Target, the ubiquitin-like domain of Arabidopsis thaliana DSK2b: VAVNIRCSNGTKFSVKTSLDSTVESFKELVAQSSDVPANQQRLIYKGRILKDDQTLLSYGLQADHTIHMVRGSAPS

Starting antibody Fv: VH: QVQLVQSGAEVKKPGSSVKVSCRASGGSLDDNLLSWVRQAPGQGLEWMGGIIPAVGYPHYAQKFQGRVTITADASTSTAYMELSSLRSEDTAVYYCARQRDFKPGGRGLISYAFAYWGQGTLVTVSS VL: AIRMTQSPSSVSASVGDRVTITCRASQSISSYLAWYQQKPGKAPKLLIYSASSLQSGVPSRFSGSGSGTDFTLTISSLQPEDFATYYCQQDDDLPYTFGPGTKVDIK

The two are predicted to dock like this:
């Protein structure tokens, strides 16, 4: 399905994914369409930060919905 | 366990601003949404907005867009709600509230219900 | 925004009665519904999350049911401490919205 990404800088793009994918795998797909490496992505959906070990489906994500991306610090 | 402690009651004049604080103790405000919910006298509950403190990413209900600013300081585990251009209809008890704890590694739907509430802050707007 | 309604707006009941409160959403919210109890001068207390899951520490006489647009909170045997106002709330989409409340008075 297509999922829209809105960055805090105003940039917008779409990513095709399975909703059964983990957030970790999804961040790698987002990195392919963005200058933000997966480990610096903070993904927010309906007021919740998406955690790497959960599936997109567990957050109730649906096709054509928007995830907001904020650039964070790389983990140490 | 998380406890939310809010700043004390305030009396304000129309046209001024108020800033209410909400401090978490016994836990962190890191990556869980902390929300502000108000209740006018004799009325129901109204969600104003919220913030994910670890990211500093606020959300606002459209009704309050432009008048409300929600911020957080993760180092002090404190969130703030500032409401500007106060009117008499802004007289209400203002609550901070935080979602249920997130269960690591779980695969079911994530609950977003508010399990933790501050004691409330009465803001009275009168001339 | 998703509009939430509740019925009835108030009810008077006796200790021991079964009380049923309904909540409707203006669009499907799946099972993203919570129920809260609020007593005068106090913050709301979470009773039910995910439409039917009982929050820790809540007595088993409280139960929730429903999915989609129609939801029910049931108090199987009303107790004196259950005098309160009850609110439903959708947590499916921002802005989160609450029902207008149902006041339960004990006769």
């Amino acid at each position: 399905v297509a999922v829209n990404i809105r960055c805090s800088n105003g940039t917008k793009f779409s990513v095709k994914t399975s909703l059964d994918s983990t957030v970790e795998s999804f961040k790698e797909l987002v990195a392919q369409s963005s200058d933000v490496p997966a480990n610096q992505q903070r993904l927010i959906y309906k007021g919740r930060i998406l955690k790497d070990d959960q599936t997109l489906l567990s957050y109730g994500l649906q096709a054509d919905h928007t995830i907001h991306m904020v650039r964070g610090s790389a983990p140490s | 366990q998380v406890q939310l402690v809010q700043s004390g009651a305030e009396v304000k004049k129309p046209g001024s601003s108020v800033k209410v604080s909400c401090r978490a103790s016994g836990g962190s405000l890191d990556d869980n949404l902390l929300s502000w919910v108000r209740q006018a006298p004799g009325q129901g509950l109204e969600w104003m907005g919220g913030i994910i403190p670890a990211v500093g990413y606020p959300h606002y209900a459209q009704k309050f867009q432009g008048r409300v600013t929600i911020t957080a300081d993760a180092s002090t585990s404190t969130a703030y709600m500032e409401l500007s251009s106060l009117r008499s209809e802004d007289t209400a008890v203002y609550y901070c509230a935080r979602q249920r704890d997130f269960k690591p590694g779980g695969r079911g739907l994530i609950s977003y219900a508010f399990a933790y509430w501050g004691q409330g802050t009465l803001v009275t707007v009168s001339s | 925004a998703i509009r939430m309604t509740q019925s009835p707006s108030s009810v008077s009941a006796s200790v021991g009665d079964r009380v049923t409160i309904t909540c409707r959403a203006s669009q499907s919210i799946s099972s993203y519904l919570a129920w809260y109890q609020q007593k005068p001068g106090k913050a709301p207390k979470l009773l039910i999350y995910s439409a039917s899951s009982l929050q820790s520490g809540v007595p088993s006489r409280f139960s929730g049911s429903g999915s989609g647009t129609d939801f029910t909170l049931t108090i199987s045997s009303l107790q004196p401490e259950d005098f309160a106002t009850y609110y439903c709330q959708q947590d499916d989409d921002l802005p989160y919205t609450f029902g207008p409340g149902t006041k339960v008075d004990i006769k």

The site covered a sheet face of the target (Arg42, Ile44, His68, Val70), the Lys46–Lys51 loop and a helical patch at Ser58 and Tyr59. Initially, CDR-H2 lay against the sheet, CDR-H3 against the helix, and CDR-H1 and CDR-L3 against the loop. Numbering is sequential along each chain; binder residues are marked VH or VL, and all others are the target's. Structures and binding outcomes were computed, and none had experimental support. Each design was built on the best one so far, called the parent.

## Design 1

VH p.Leu33Tyr/p.Ile110Val and VL p.Tyr32Ser were tried; predicted binding held steady. VH Tyr33 lay against target Gly47, as leucine had. VH Val110 still contacted Tyr59 but lacked the backbone hydrogen bond to Ser58, while VL Ser32 grazed Lys46 instead of the helical patch. VH Gln99 and VH Phe102 gained hydrogen bonds to the target loop, possibly offsetting the loss. The parent was kept.

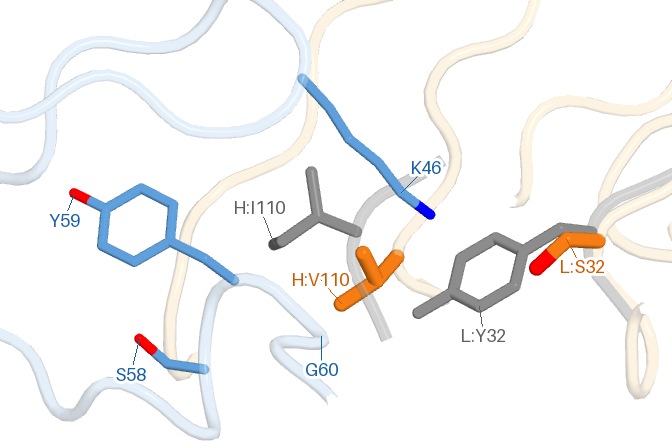
VH p.Ile110Val and VL p.Tyr32Ser near target Lys46, Ser58 and Tyr59, with the old binder laid onto the new pose (old side chains gray, new orange, target blue). In every panel, a dashed line is a polar contact in that particular model; the text goes by what most predictions agree on, which may be fewer bonds.

## Design 2

With VH p.Tyr57Phe in place, the target was engaged about as well as by the parent in the model. The ring still covered target Ile44, His68 and Val70, but removing the hydroxyl ended the hydrogen bond to His68. That bond appeared dispensable, although the substitution was not adopted.

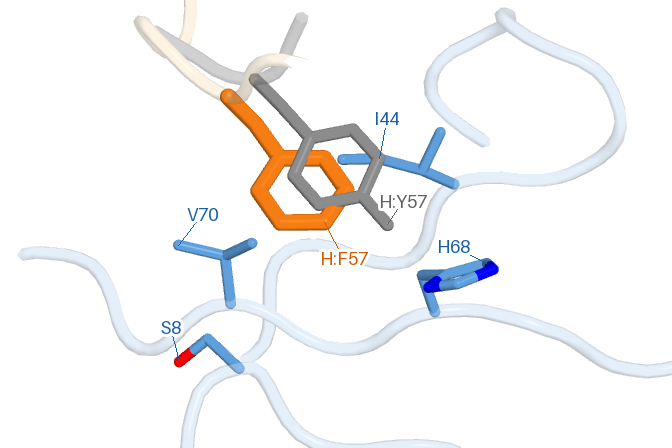
VH p.Tyr57Phe beside target Ile44, His68 and Val70.

## Design 3

Carrying VH p.Tyr57His/p.Phe102Leu/p.Ile110Pro, the binder was predicted to bind worse than the parent and was discarded. It could not be placed reliably, so its contacts were unknown. The original residues had covered the sheet face (VH Tyr57), Lys51 and Tyr59 (VH Phe102), and Ser58 and Tyr59 (VH Ile110). Disturbing both patches at once may have been too much, but no single substitution could be blamed.

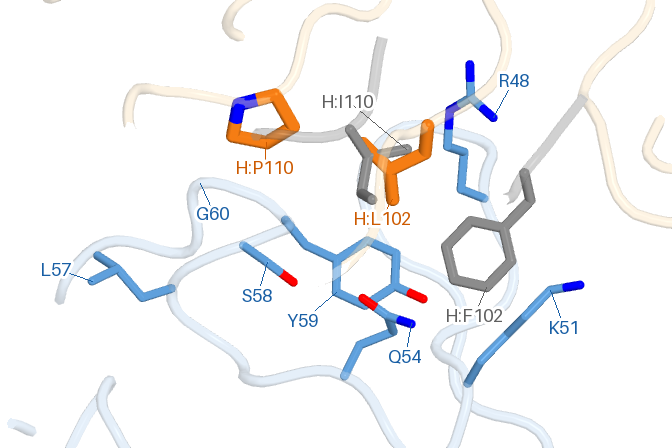
VH p.Ile110Pro/p.Phe102Leu near target Lys51, Ser58 and Tyr59.

## Design 4

Bearing VH p.Leu33Ile/p.Gly108Ala and VL p.Leu94Gly, the binder had far weaker predicted binding and was rejected. No dependable pose emerged. In the parent, VH Leu33 and VL Leu94 lay against target Gly47 and Lys46, and VH Gly108 skimmed Ser58. Exchanges involving glycine alter backbone freedom and might have reshaped the binder's loops, though the effects were inseparable.

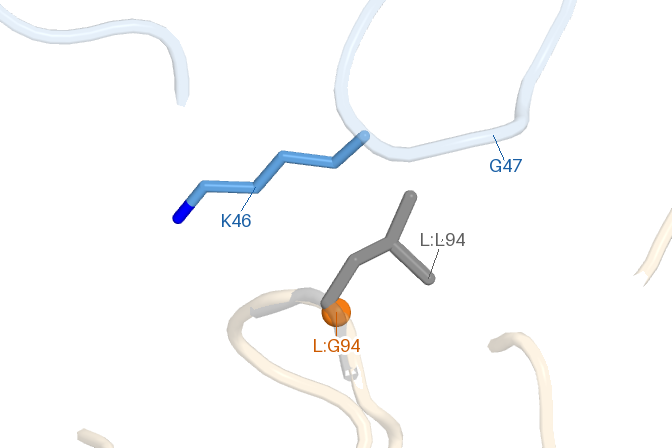
VL p.Leu94Gly near target Lys46 and Gly47, with the variant laid onto the earlier pose.

## Design 5

Once VH p.Tyr57Leu was made, the modelled interaction remained comparable to that of the parent, which was kept. Leucine reached only target Val70, giving up Ile44 and His68, and VH Val55 lost Val70. Meanwhile VH Leu33 and VH Gln99 formed hydrogen bonds to the backbone of Gly47 and Lys46. An aromatic ring thus seemed nonessential here, perhaps because the loop contacts compensated.

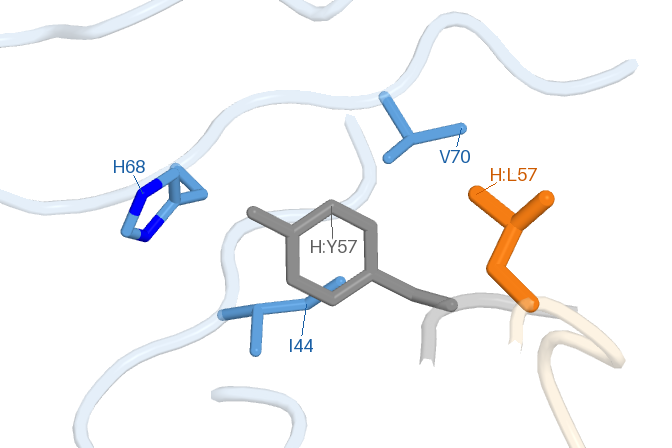
VH p.Tyr57Leu beside target Ile44, His68 and Val70.

## Design 6

VH p.Val55Phe was strongly unfavorable for predicted binding and was dropped. Valine had rested against target Arg42 and Val70, whereas the variant yielded no trustworthy complex. The large, rigid ring probably could not fit between CDR-H2 and the sheet.

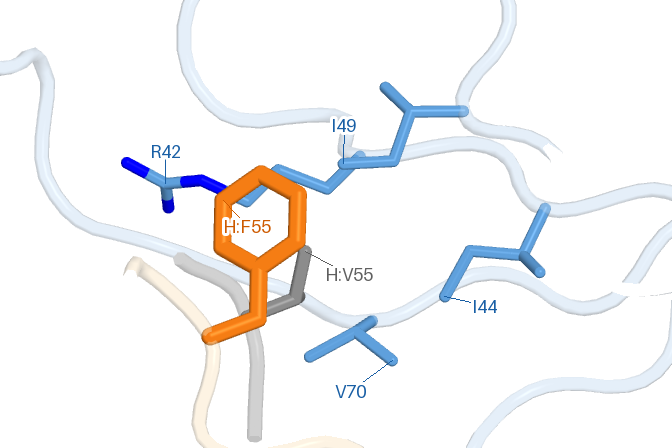
VH p.Val55Phe near target Arg42, Ile44, Ile49 and Val70.

## Design 7

VH p.Leu33Met/p.Ile110Leu and VL p.Tyr32Phe were tried; binding rose in the model. VH Met33 kept the contact with target Gly47 and added a backbone hydrogen bond to it. VH Leu110 stayed on Tyr59 without the bond to Ser58, and VL Phe32 only brushed Lys46 and Gln62. Elsewhere, VH Tyr57 reached Ser8, VH His59 met His68, and VH Gln99 bonded to the Lys46 backbone.

Flexible methionine may suit the close approach to a glycine, but the same loop bonds had appeared in design 5 without benefit, and no substitution could be credited alone. This design became the parent.

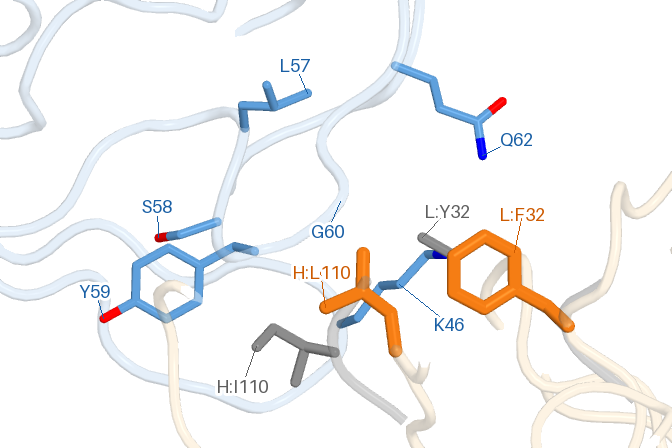
VH p.Ile110Leu and VL p.Tyr32Phe near target Lys46, Tyr59 and Gln62, with the old binder laid onto the new pose.

## Design 8

With VL p.Ser30Gly in place, predicted engagement was worse than with the parent, so serine stayed. Its marginal contact with target Gln62 disappeared, as did that of VH His59 with His68. The local loss seemed too small to explain the result; a more mobile CDR-L1 was one possibility.

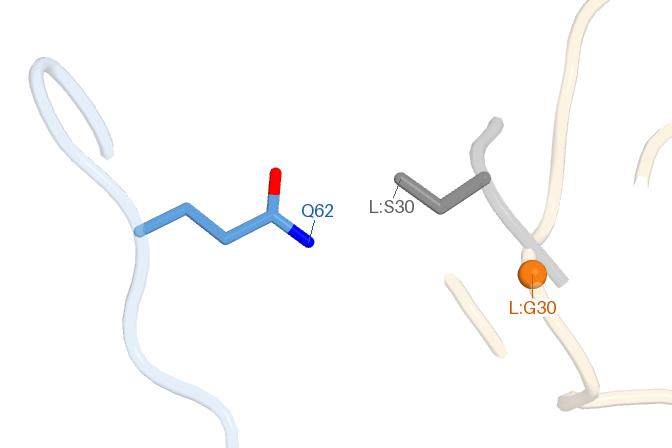
VL p.Ser30Gly near target Gln62.

## Design 9

Carrying VH p.Val55Ile, the binder was expected to bind like the parent, which was retained. Valine by now contacted target Ile44, Ile49 and Val70; isoleucine exchanged Val70 for Arg42. VH Ile52 also lost Arg48, and VH Tyr57 lost Ser8. The position apparently had room for an extra methylene, though not for phenylalanine.

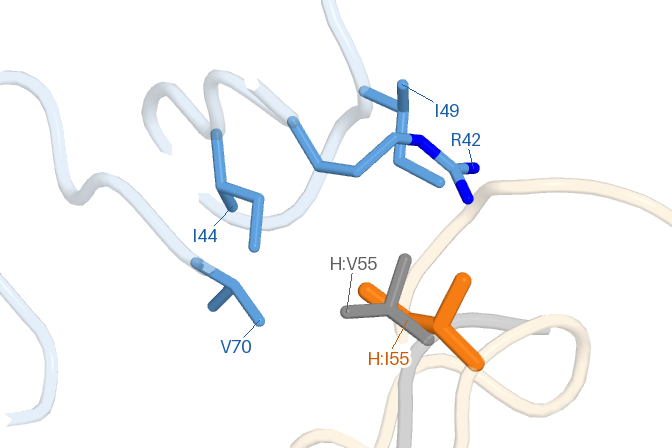
VH p.Val55Ile among target Arg42, Ile44, Ile49 and Val70.

## Design 10

Bearing VH p.Pro104Ala, the binder bound less strongly in the model and was set aside. Proline had nestled against target Gln54, Ser58 and Tyr59, whereas alanine just reached Gln54 and Ser58. The ring probably both filled this patch and stiffened CDR-H3.

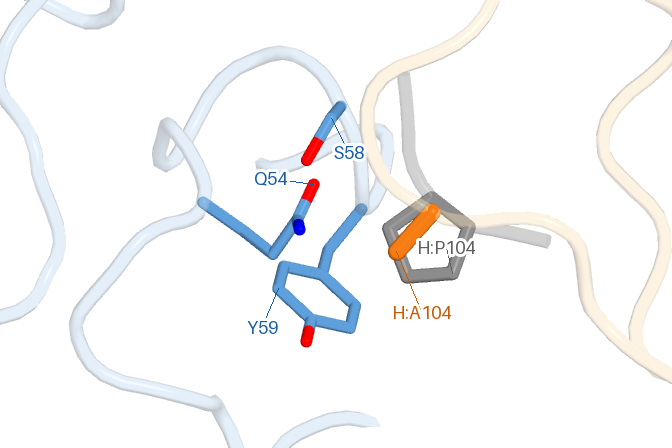
VH p.Pro104Ala beside target Gln54, Ser58 and Tyr59.

## Design 11

Once VH p.Ile52Val was made, the predicted interaction was strengthened. The shorter side chain kept target Gly47 and Ile49 but released Ile44 and Arg48. Arg48 also lost VH Gln99 and VH Arg100, gaining a hydrogen bond from the VH Phe102 backbone. The VL Asp91 backbone bonded to Lys46, and VL Asp92 traded its Lys46 salt bridge for a hydrogen bond to Gln62. Less bulk may have let the target loop settle better between VH and VL. This design became the parent.

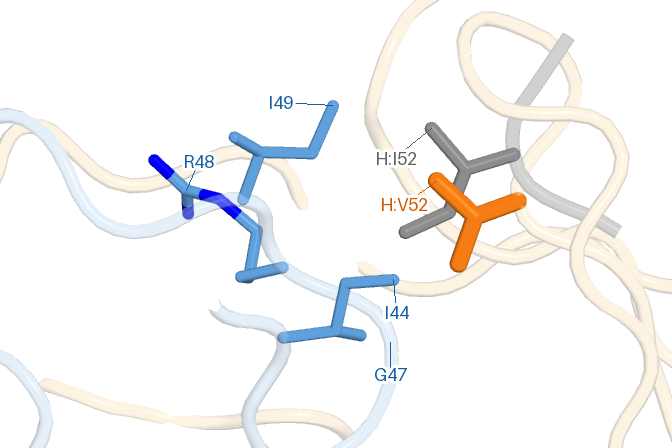
VH p.Ile52Val beside target Ile44, Gly47, Arg48 and Ile49.

## Design 12

VH p.Ser111Pro had no appreciable effect on predicted binding and was not carried forward. Neither residue made lasting contact with the target. Gains elsewhere, including a backbone bond between VH Asp31 and Ile49, may have balanced losses such as VH Tyr57's hold on Ile44 and His68.

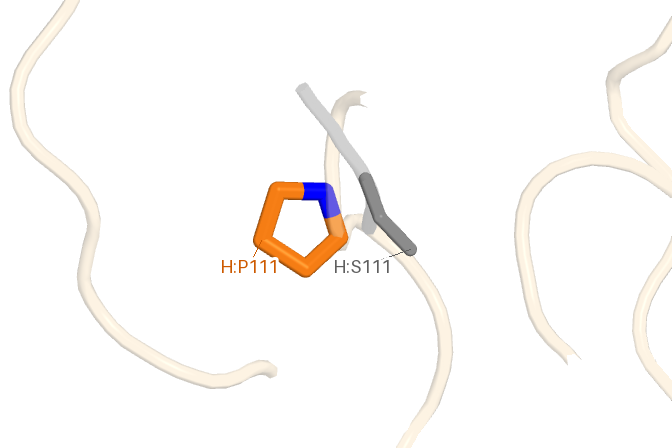
VH p.Ser111Pro, with no target residue close enough to be drawn.

## Design 13

VL p.Leu94Ile was tried; computed binding dropped, and leucine was retained. Isoleucine pressed against target Lys46, which leucine by then only skimmed, and VL Ser30 gained a hydrogen bond to Gln62. These added contacts did not explain the decline. Leucine, also replaced in design 4, may have better supported the shape of CDR-L3.

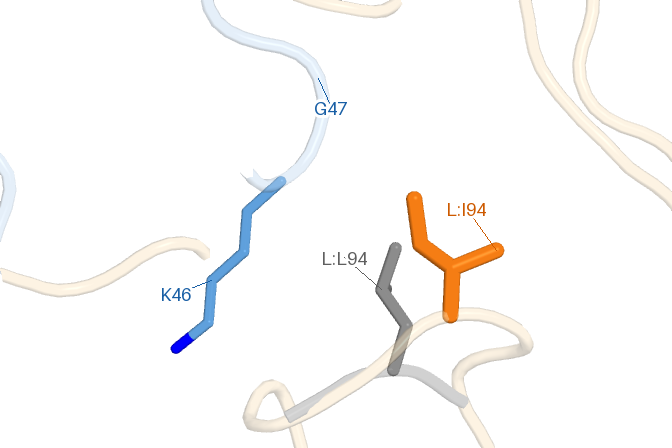
VL p.Leu94Ile near target Lys46 and Gly47.

## Design 14

With VL p.Tyr96Trp in place, the target was predicted to be engaged better than by the parent. Tyrosine had by then only a glancing contact with target Lys46, whereas tryptophan lay against it. The broader indole plausibly offered more surface to the lysine. VH Val52 also reached Ile44, while Arg48 lost contact with VH Asn32 and VH Tyr112. This design became the parent.

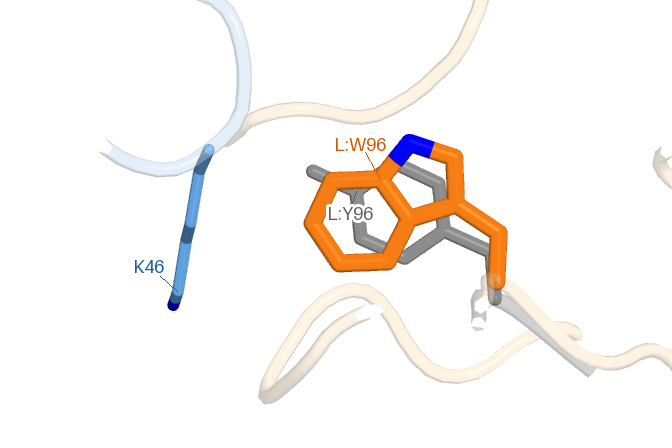
VL p.Tyr96Trp beside target Lys46.

## Design 15

Carrying VL p.Phe32Tyr, the binder matched the parent in predicted binding, and phenylalanine stayed. Both rings sat at the fringe of target Lys46, Gly60 and Gln62. The indifference to this reversal suggested that the gain in design 7 owed more to its VH substitutions.

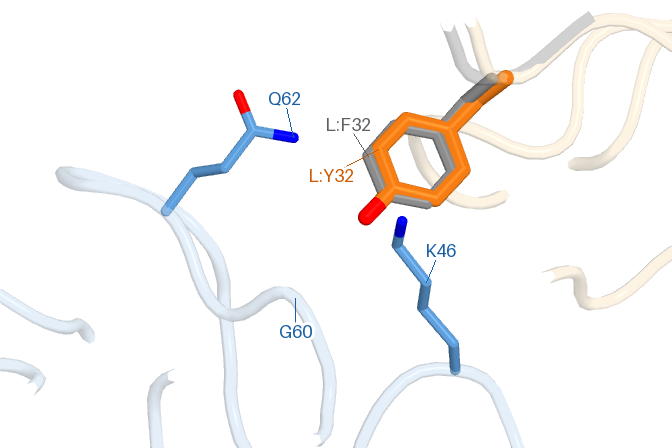
VL p.Phe32Tyr near target Lys46, Gly60 and Gln62.

## Design 16

Bearing VH p.Tyr57Phe/p.Arg100Glu/p.Arg107Pro, the binder was predicted to bind less strongly and was rejected. VH Phe57 lost target Ser8 and the His68 hydrogen bond. Neither arginine had made steady contact, nor did VH Pro107. The backbones of VH Glu100 and VH Ser111 bonded to Arg48, which lost its salt bridge with VH Asp101 and its bond to VH Phe102. Since VH p.Tyr57Phe alone had been tolerated earlier, this CDR-H3 rearrangement was the likelier cause.

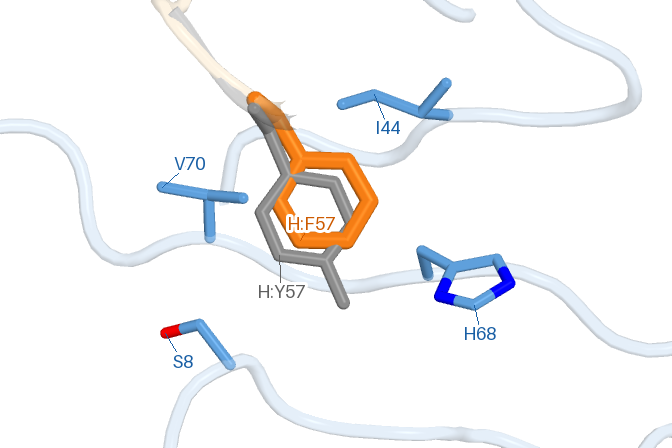
VH p.Tyr57Phe beside target Ser8, Ile44, His68 and Val70.

## Design 17

Once VH p.Asp30Asn/p.Tyr57Phe/p.Ser111Pro were made, the computed interaction was preserved at about the parent's level. VH Asn30 grazed target Ile49, where aspartate had made no steady contact, and VH Pro111, like serine, stayed clear. VH Phe57 kept Ser8 and Val70 but left Ile44 and His68. VH Phe102 lost Tyr59, perhaps offset by VH Tyr112 meeting Tyr45 and Arg48. The parent was kept.

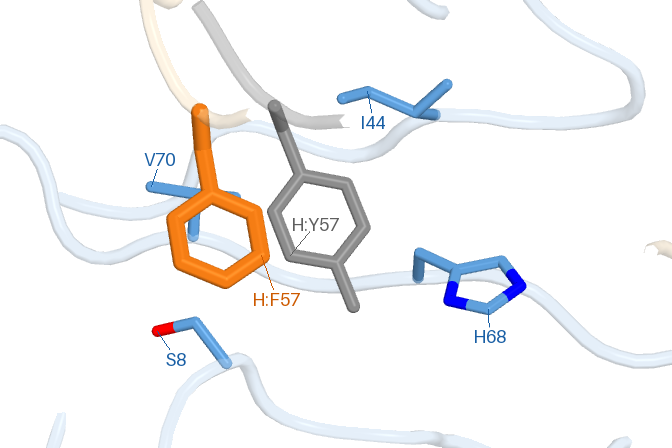
VH p.Tyr57Phe near target Ser8, Ile44, His68 and Val70.

## Final design

Design 14 was the best overall, with a confidently modelled interface and far better predicted binding than the starting Fv. It carried VH p.Leu33Met/p.Ile52Val/p.Ile110Leu and VL p.Tyr32Phe/p.Tyr96Trp.

Final sequence: VH: QVQLVQSGAEVKKPGSSVKVSCRASGGSLDDNMLSWVRQAPGQGLEWMGGIVPAVGYPHYAQKFQGRVTITADASTSTAYMELSSLRSEDTAVYYCARQRDFKPGGRGLLSYAFAYWGQGTLVTVSS VL: AIRMTQSPSSVSASVGDRVTITCRASQSISSFLAWYQQKPGKAPKLLIYSASSLQSGVPSRFSGSGSGTDFTLTISSLQPEDFATYYCQQDDDLPWTFGPGTKVDIK

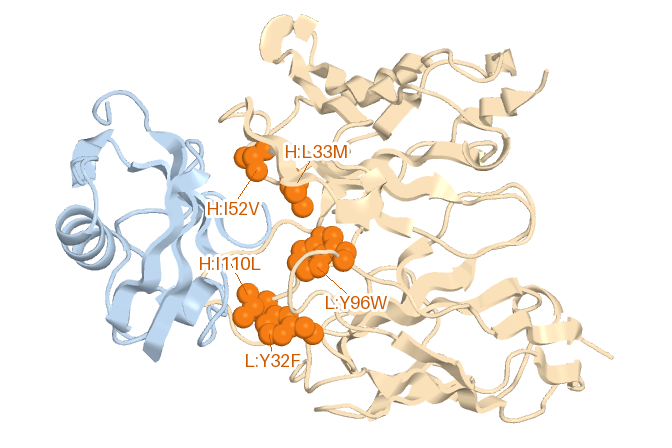
The final complex, with the target pale blue, the binder pale orange and side chains that differ from the start as orange spheres.

## Target preferences

The predictions favored a binder that enclosed the target's Lys46–Ile49 loop. Lys46 was best met by tryptophan at VL 96, alongside backbone hydrogen bonds from VL Asp91 and VL Asp92. Gly47 lay against VH Met33 and a small valine at VH 52, and Arg48 paired with VH Asp101 and VH Phe102.

On the sheet, Ile44 and Val70 suited hydrophobic side chains: valine or isoleucine at VH 55, and tyrosine, phenylalanine or leucine at VH 57, where the His68 hydrogen bond was optional. The helical patch favored proline at VH 104, with VH Phe102 and an aliphatic residue at VH 110 covering Tyr59.

The predictions disfavored phenylalanine at VH 55, alanine at VH 104, glycine at VL 30 and isoleucine at VL 94. Combinations that introduced proline at VH 107 or VH 110 also fared worse, although the cause was not isolated.